Interviewer: The target is Mini-ribonuclease 3 from Bacillota: MKVQQINATTLAYLGDSVYEVYIREHLINSGNYKVDKLHKAATKYVSAKAQSMIITKLRASEFLTDEEEGAYKRGRNRHTNTLPKNTSPMTYKEATGFEALIGYLYMVGQNDRLAEIINKAIEIVG

The starting design is a 79-residue minibinder: QSASESLEAAARAFLRLLLAMIRGLIERIKKFILKGDDDDDDDELLKKLKNKRREGWKIWYKFLKAFEKFKKKFKKKKS

This is the structural model for those sequences.
Amino acid sequence: MKVQQINATTLAYLGDSVYEVYIREHLINSGNYKVDKLHKAATKYVSAKAQSMIITKLRASEFLTDEEEGAYKRGRNRHTNTLPKNTSPMTYKEATGFEALIGYLYMVGQNDRLAEIINKAIEIVG
Amino acid sequence: QSASESLEAAARAFLRLLLAMIRGLIERIKKFILKGDDDDDDDELLKKLKNKRREGWKIWYKFLKAFEKFKKKFKKKKS
């Protein structure tokens, strides 16, 4: 199956998992946190609010290629029957777009670019 | 080094093992999706992955709570 045939919902679910693993590995490897602080620290990076802020800044700085912008937009615009209770619809859609972008880059095997995007996300969150 | 530092190192090793297991599952799911499978609901498979990640973090959190209670027992006994 070609990656372009994979629906945006699938890419977003995959990207959620990929991003979380990257973030948690980063935090462990940084040496800046005791183990009892790692879970709370990860929330700063993986929450829908954080992802929405990240993708907004990436797009504002024109950091994404046209291909990547397309992957984000397909995730942002995906049809969903349910919305999270504690997240605004706009924040949820932005975060889903970010996750779809991450899932896309993972599936196409652009591992260096994936790392570059996630490292920029870490920089934005601070 | 100290017993506290040894426990911290062991806890980090366990968390790295948990992350490696999750990474392996993600890679297997990627290969399954790329196979161009016949009728599976990839979204349901990935929802199960998300739930397994959450269960893993709950187990980790319970471990940390038990560890903190254990440390308090030692401090009270020595006080």

Where do they meet?

Designer: Two binder helices lie across a mostly helical target surface. The first runs from the target's Val35 past Ile28 and Val21 to Tyr106 and Met107. The second passes the target's Tyr13, Asp16 and Glu20 on its way back to Val35. Every structure here, and every gain, loss or tie, is a computational estimate rather than a measurement.

Interviewer: Does a mutant with Glu27 to Thr and Glu68 to Thr outperform the start?

Designer: No, they are predicted to perform alike, so the start stays. Position 27 gives up its hydrogen bond to target Tyr106, while position 68 no longer holds a negative charge near target Asp36. These effects may be small, or may cancel.

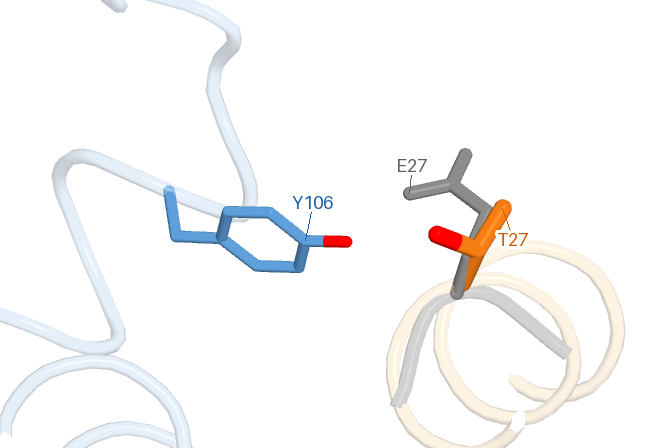
Glu27 to Thr beside target Tyr106, with the old side chain gray, the new one orange and target residues blue. Dashes in these pictures mark polar contacts in a single prediction; a bond that most other predictions lack is treated as absent in the text.

Interviewer: Do Leu19 to Tyr, Leu34 to Val and Trp60 to Met damage the interface?

Designer: Yes, predicted binding suffers badly. Tyr19 trades target Val21 for Ile28, Val34 loses the backbone hydrogen bond to target Met1, and Met60 leaves target Val35 for Arg24. The whole binder shifts, perhaps because the new shapes no longer fit the old pose.

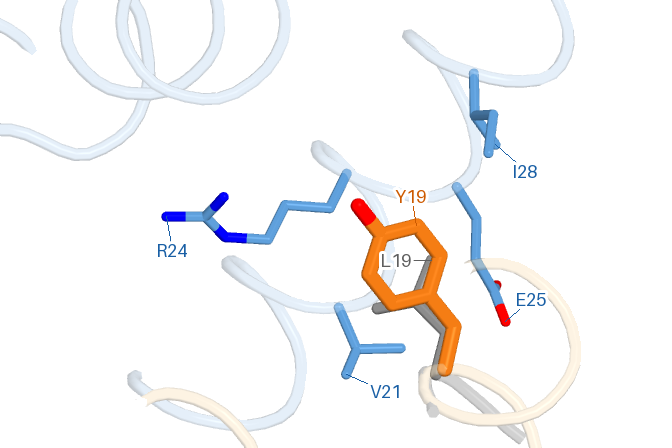
Leu19 to Tyr with target Val21, Arg24, Glu25 and Ile28.

Interviewer: True or false: Leu19 to Arg with Ile33 to Leu costs binding.

Designer: True, the predicted loss is large, and no reliable placement emerges. Leu19 lay against target Val21, Arg24 and Glu25, and Ile33 against target Ile6 and Met107. Burying a charge at 19 is a plausible cause, though untested alone.

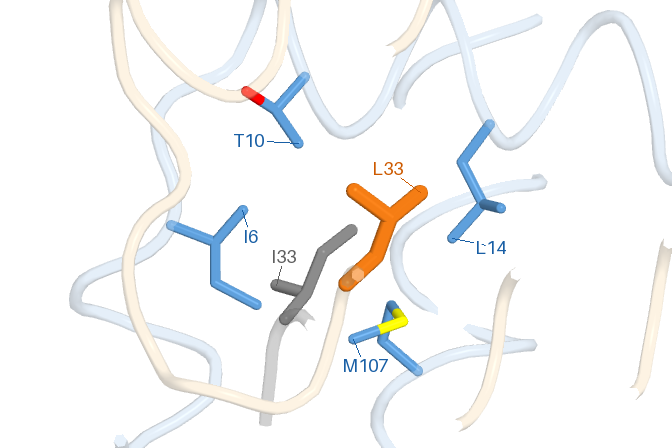
Ile33 to Leu, overlaid on the earlier pose, with target Ile6, Thr10, Leu14 and Met107.

Interviewer: With Leu34 to Ala, Leu46 to Phe and Lys47 to Tyr, is binding kept, gained or lost?

Designer: It is likely lost, by a clear margin. Ala34 only grazes target Met107, Phe46 loses target Leu14, and Tyr47 lets go of target Tyr13. The larger rings seem to add no useful packing, and binder Asp43 loses its hydrogen bond to target Thr10.

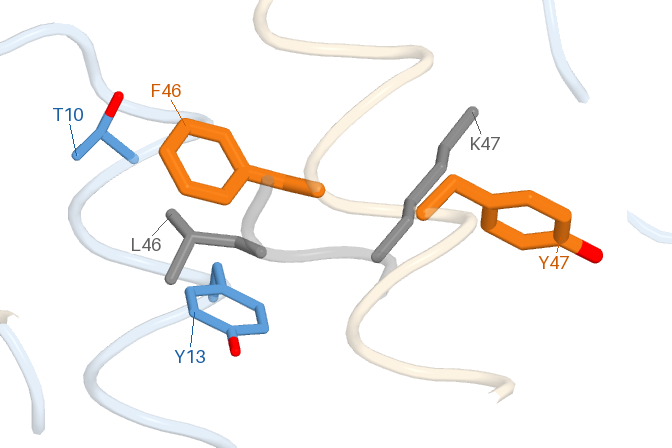
Leu46 to Phe and Lys47 to Tyr near target Thr10 and Tyr13, with the old binder overlaid on the new pose.

Interviewer: Do Leu19 to Lys, Arg23 to Lys and Leu46 to Arg reduce binding?

Designer: Yes, sharply in the prediction, leaving the pose uncertain. Arg23 had a salt bridge with target Glu25, which lysine could in principle keep. I suspect the charges replacing two packed leucines, including Leu46 against target Thr10, Tyr13 and Leu14.

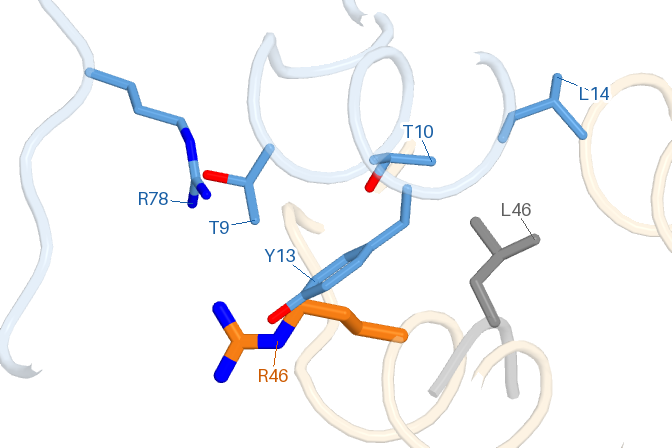
Leu46 to Arg, overlaid on the earlier pose, near target Thr10, Tyr13 and Leu14.

Interviewer: Does Arg16 to Ile with Lys47 to Leu and Trp57 to Met beat the best design so far?

Designer: No, they are computed to be about level, so the start remains. Hydrogen bonds from 16 to target Asn29 and from 57 to target Glu20 disappear. The new side chains still touch target Ile28, Tyr13 and Arg24, respectively, suggesting that packing suffices here.

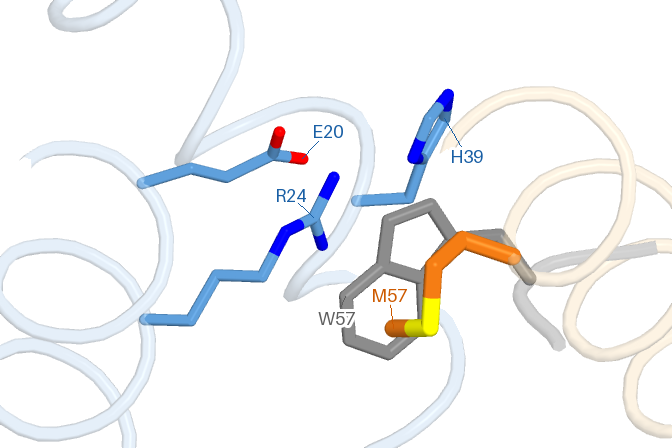
Trp57 to Met with target Glu20, Arg24 and His39.

Interviewer: Do Leu15 to Ile and Arg23 to Trp harm the interface?

Designer: No, binding likely holds, though neither is adopted. Ile15 keeps target Ile28 and adds Val35. Trp23 replaces the salt bridge to target Glu25 with a hydrogen bond and spreads over target Val18, Val21 and Tyr22, which may compensate.

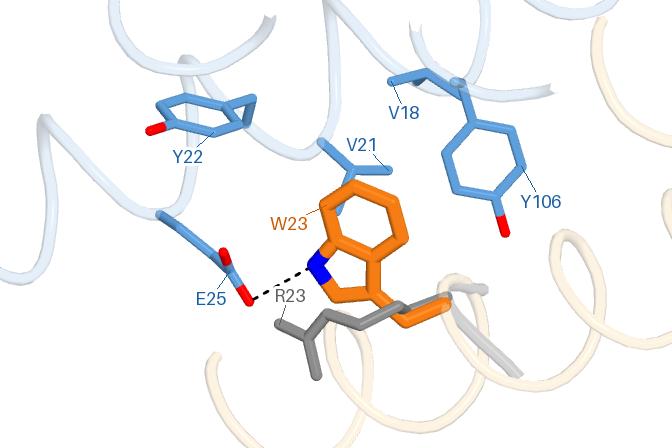
Arg23 to Trp with target Val18, Val21, Tyr22 and Glu25.

Interviewer: True or false: Leu15 to Lys with Arg23 to Thr sacrifices binding.

Designer: True, predicted binding collapses, with no dependable pose. Lysine puts a charge where leucine met the target's hydrophobic Ile28, and threonine is probably too short to reach target Glu25. Either could be responsible.

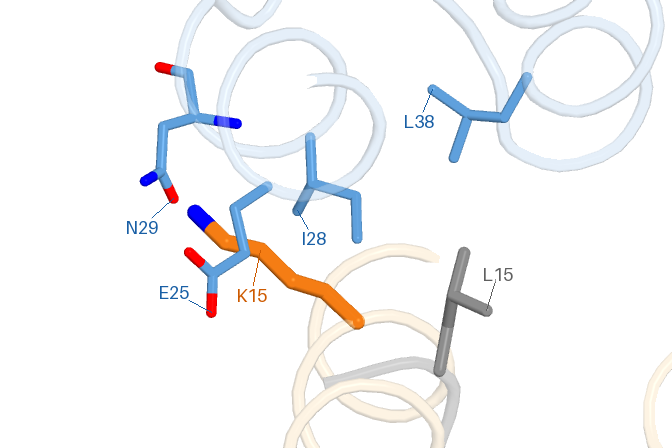
Leu15 to Lys, overlaid on the earlier pose, with target Glu25, Ile28, Asn29 and Leu38.

Interviewer: Do Lys30 to Ile, Leu34 to Tyr and Trp57 to Lys keep, gain or lose binding?

Designer: They are expected to lose a great deal. Tyr34 hydrogen-bonds to the target's Met107 backbone and Lys57 pairs with target Glu20. But hydrogen bonds vanish from binder positions 30, 34, 43 and 53 to target Tyr106, Met1, Thr10 and Ser17, respectively. The new contacts apparently cannot compensate.

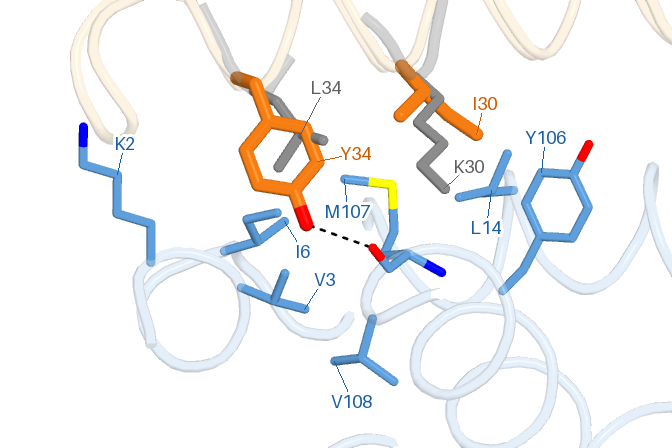
Lys30 to Ile and Leu34 to Tyr near target Ile6, Leu14, Tyr106 and Met107.

Interviewer: Do Leu15 to Tyr, Leu19 to Val and Glu68 to Lys lower binding?

Designer: No, they clearly raise predicted binding, and this becomes the best design so far. Tyr15 keeps target Ile28, adds Leu38 and hydrogen-bonds to Arg24. The smaller Val19 retains target Val21 and Glu25, possibly making room for that ring. Lys68 meets target Asp36 with an opposite charge instead of a like one. The credit cannot be divided.

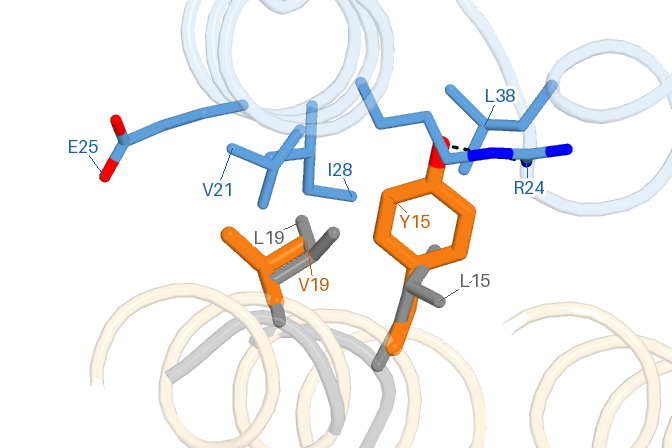
Leu19 to Val and Leu15 to Tyr with target Val21, Arg24, Glu25, Ile28 and Leu38.

Interviewer: Does Tyr15 to Leu with Arg23 to Phe and Leu34 to Lys outperform that design?

Designer: No, it is predicted to fall far short. Leu15 loses the hydrogen bond to target Arg24 and hardly reaches Ile28 or Leu38. Lys34 still touches target Met107. Phe23 lies on target Val21 and Tyr22 but, unlike tryptophan, cannot hydrogen-bond to Glu25, which may matter.

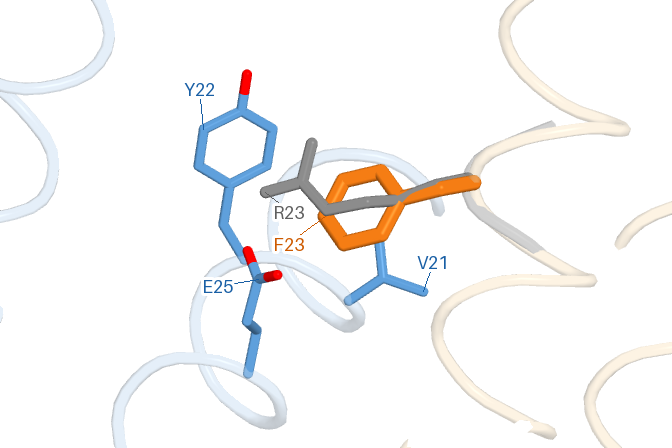
Arg23 to Phe with target Val21, Tyr22 and Glu25.

Interviewer: Do Leu17 to Lys and Lys47 to Arg damage the interface?

Designer: Yes, binding likely suffers. Position 17 has no lasting target contact either way, and Arg47 only brushes target Tyr13, where lysine packed. That small change does not readily explain the drop.

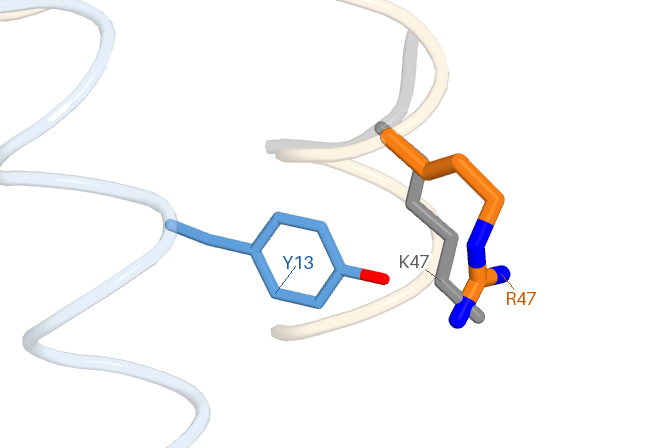
Lys47 to Arg beside target Tyr13.

Interviewer: True or false: Trp60 to Glu with Leu64 to Ile costs binding.

Designer: True, and heavily in the prediction. Glu60 gains a salt bridge with target Arg24 but abandons Val35 and Leu38. Ile64 keeps target Asp36, yet it and binder Glu8 both slip off Val35. An ion pair seems a poor substitute for that hydrophobic cover.

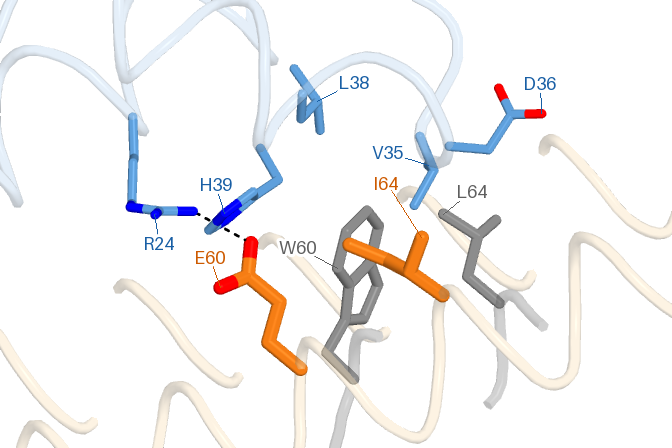
Leu64 to Ile and Trp60 to Glu with target Arg24, Val35, Asp36 and Leu38.

Interviewer: Where do Arg12 to Lys, Asp43 to Glu and Arg53 to Leu leave binding?

Designer: Likely much weaker. Lys12 preserves arginine's contacts, including the hydrogen bond to the target's Tyr33 backbone. The likelier causes are Glu43 losing its bond to target Thr10, and Leu53 giving up salt bridges to target Asp16 and Glu20 and a hydrogen bond to Ser17.

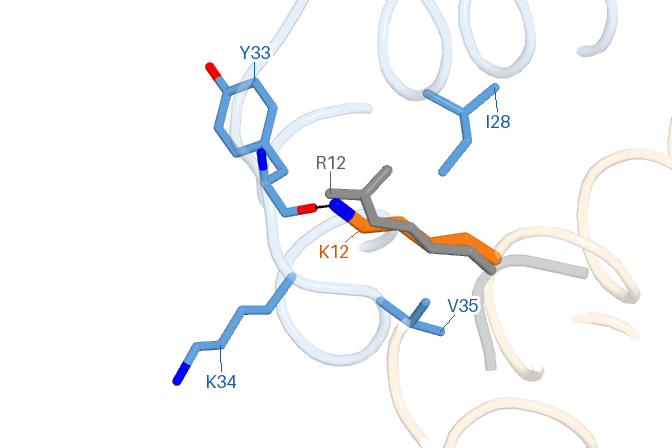
Arg12 to Lys with target Ile28, Tyr33, Lys34 and Val35.

Interviewer: Do Ile26 to Leu and Asp39 to Ser reduce binding?

Designer: No, predicted binding holds, and the best design so far is unchanged. Leu26 loses target Val21 and Tyr106 but keeps Ser17 and Val18, apparently enough. Position 39, in the binder's loop, makes no stable target contact as either residue.

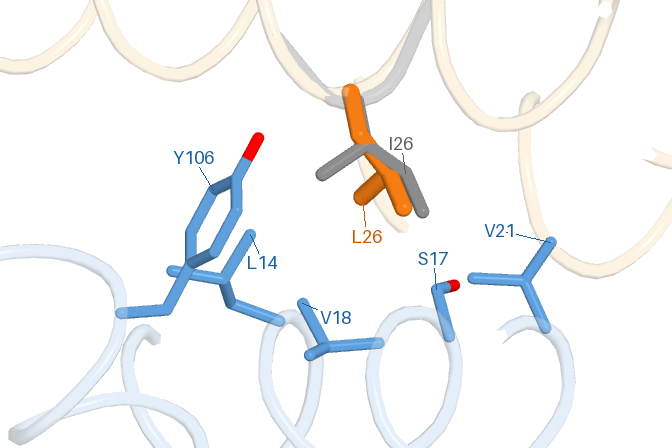
Ile26 to Leu with target Ser17, Val18, Val21 and Tyr106.

Interviewer: Does Tyr15 to Leu with Lys47 to Pro come out ahead?

Designer: No, it is computed to be far behind. Leu15 touches target Ile28 and Leu38 but loses Arg24. Pro47 still meets target Tyr13, yet proline tends to disrupt helices, which could explain why nearby binder Asp43 releases target Thr10.

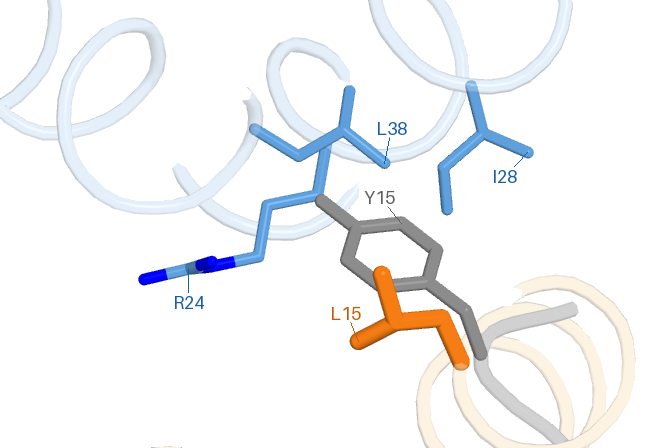
Tyr15 to Leu with target Arg24, Ile28 and Leu38.

Interviewer: Do Glu8 to Gln, Leu46 to Tyr and Leu64 to Gly hurt the interface?

Designer: Yes, expected binding drops steeply. Gln8 loses the hydrogen bond to the target's Val35 backbone, Tyr46 keeps target Tyr13 but not Thr10 or Leu14, and Gly64 has no side chain to offer target Val35 and Asp36. Both ends of the interface seem to loosen.

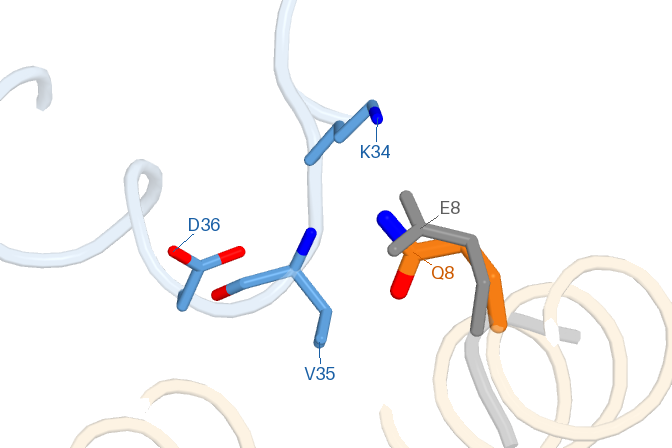
Glu8 to Gln with target Lys34, Val35 and Asp36.

Interviewer: True or false: Arg16 to Lys with Arg53 to Leu gives up binding.

Designer: True, predicted binding plainly falls. Lys16 loses its hydrogen bond to target Asn29, but an earlier mutant tolerated that. Suspicion therefore falls on Leu53, which touches target Ser17 but cannot pair with the acidic Asp16 and Glu20.

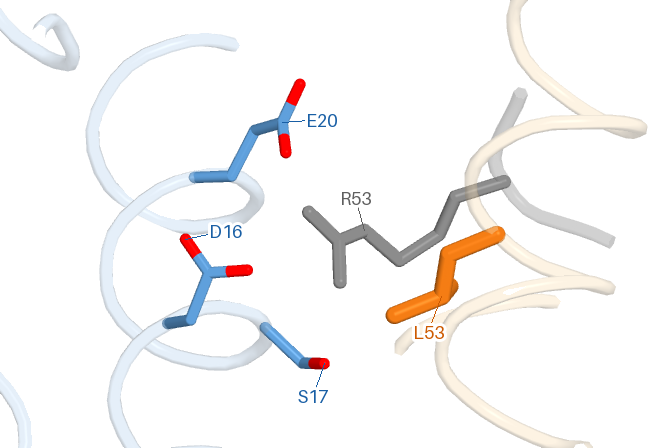
Arg53 to Leu with target Asp16, Ser17 and Glu20.

Interviewer: Do Tyr61 to Arg and Leu64 to Ile keep, gain or lose binding?

Designer: They likely give a clear gain, and both are kept. Arg61 rests against target His39, which tyrosine scarcely reached, and binder Trp57 joins it. Ile64 preserves leucine's contacts with target Val35 and Asp36. The added contact with His39 may explain the gain, though neither mutation appears alone.

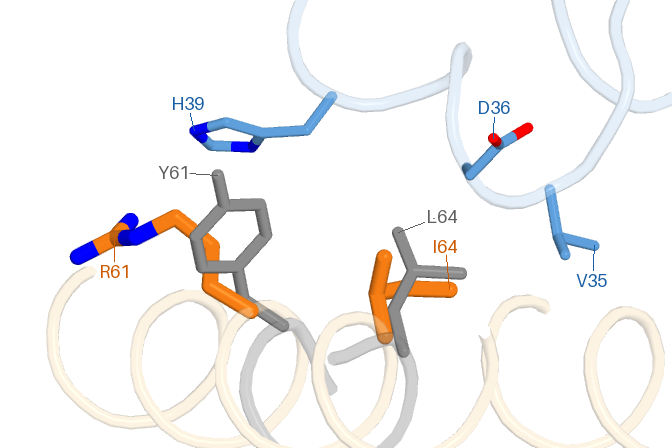
Leu64 to Ile and Tyr61 to Arg with target Val35, Asp36 and His39.

Interviewer: Which design is best overall?

Designer: That last mutant, carrying Leu15 to Tyr, Leu19 to Val, Tyr61 to Arg, Leu64 to Ile and Glu68 to Lys. It is predicted to bind far better than the start, with a confidently modelled interface. Its sequence is: QSASESLEAAARAFYRLLVAMIRGLIERIKKFILKGDDDDDDDELLKKLKNKRREGWKIWRKFIKAFKKFKKKFKKKKS

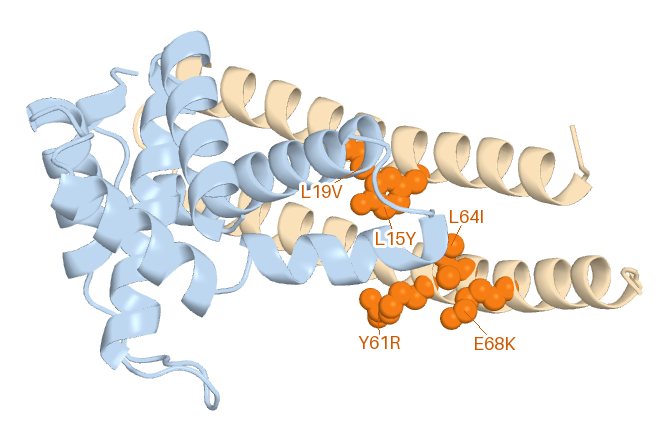
The final complex, with the target pale blue, the binder pale orange and side chains that differ from the start as orange spheres.

Interviewer: What does this target want from a binder?

Designer: On the binder's first helix, the predictions favor tyrosine at 15 reaching target Arg24, Ile28 and Leu38, a compact hydrophobic residue at 19, a long hydrogen-bond donor at 23 for target Glu25, and isoleucine or leucine at 26. They also favor keeping Lys30, Ile33 and Leu34 around target Met107.

On the second helix, they favor Asp43 and Leu46 at target Thr10 and Tyr13, Arg53 between target Asp16 and Glu20, Trp60 and an aliphatic residue at 64 over target Val35, Arg61 by target His39, and Lys68 by target Asp36.

They disfavor charges at binder positions 15, 19, 46 and 60, rings at 46, leucine at 53, and proline or glycine in the contacting helix. Because the mutations come in groups, each of these preferences is an inference.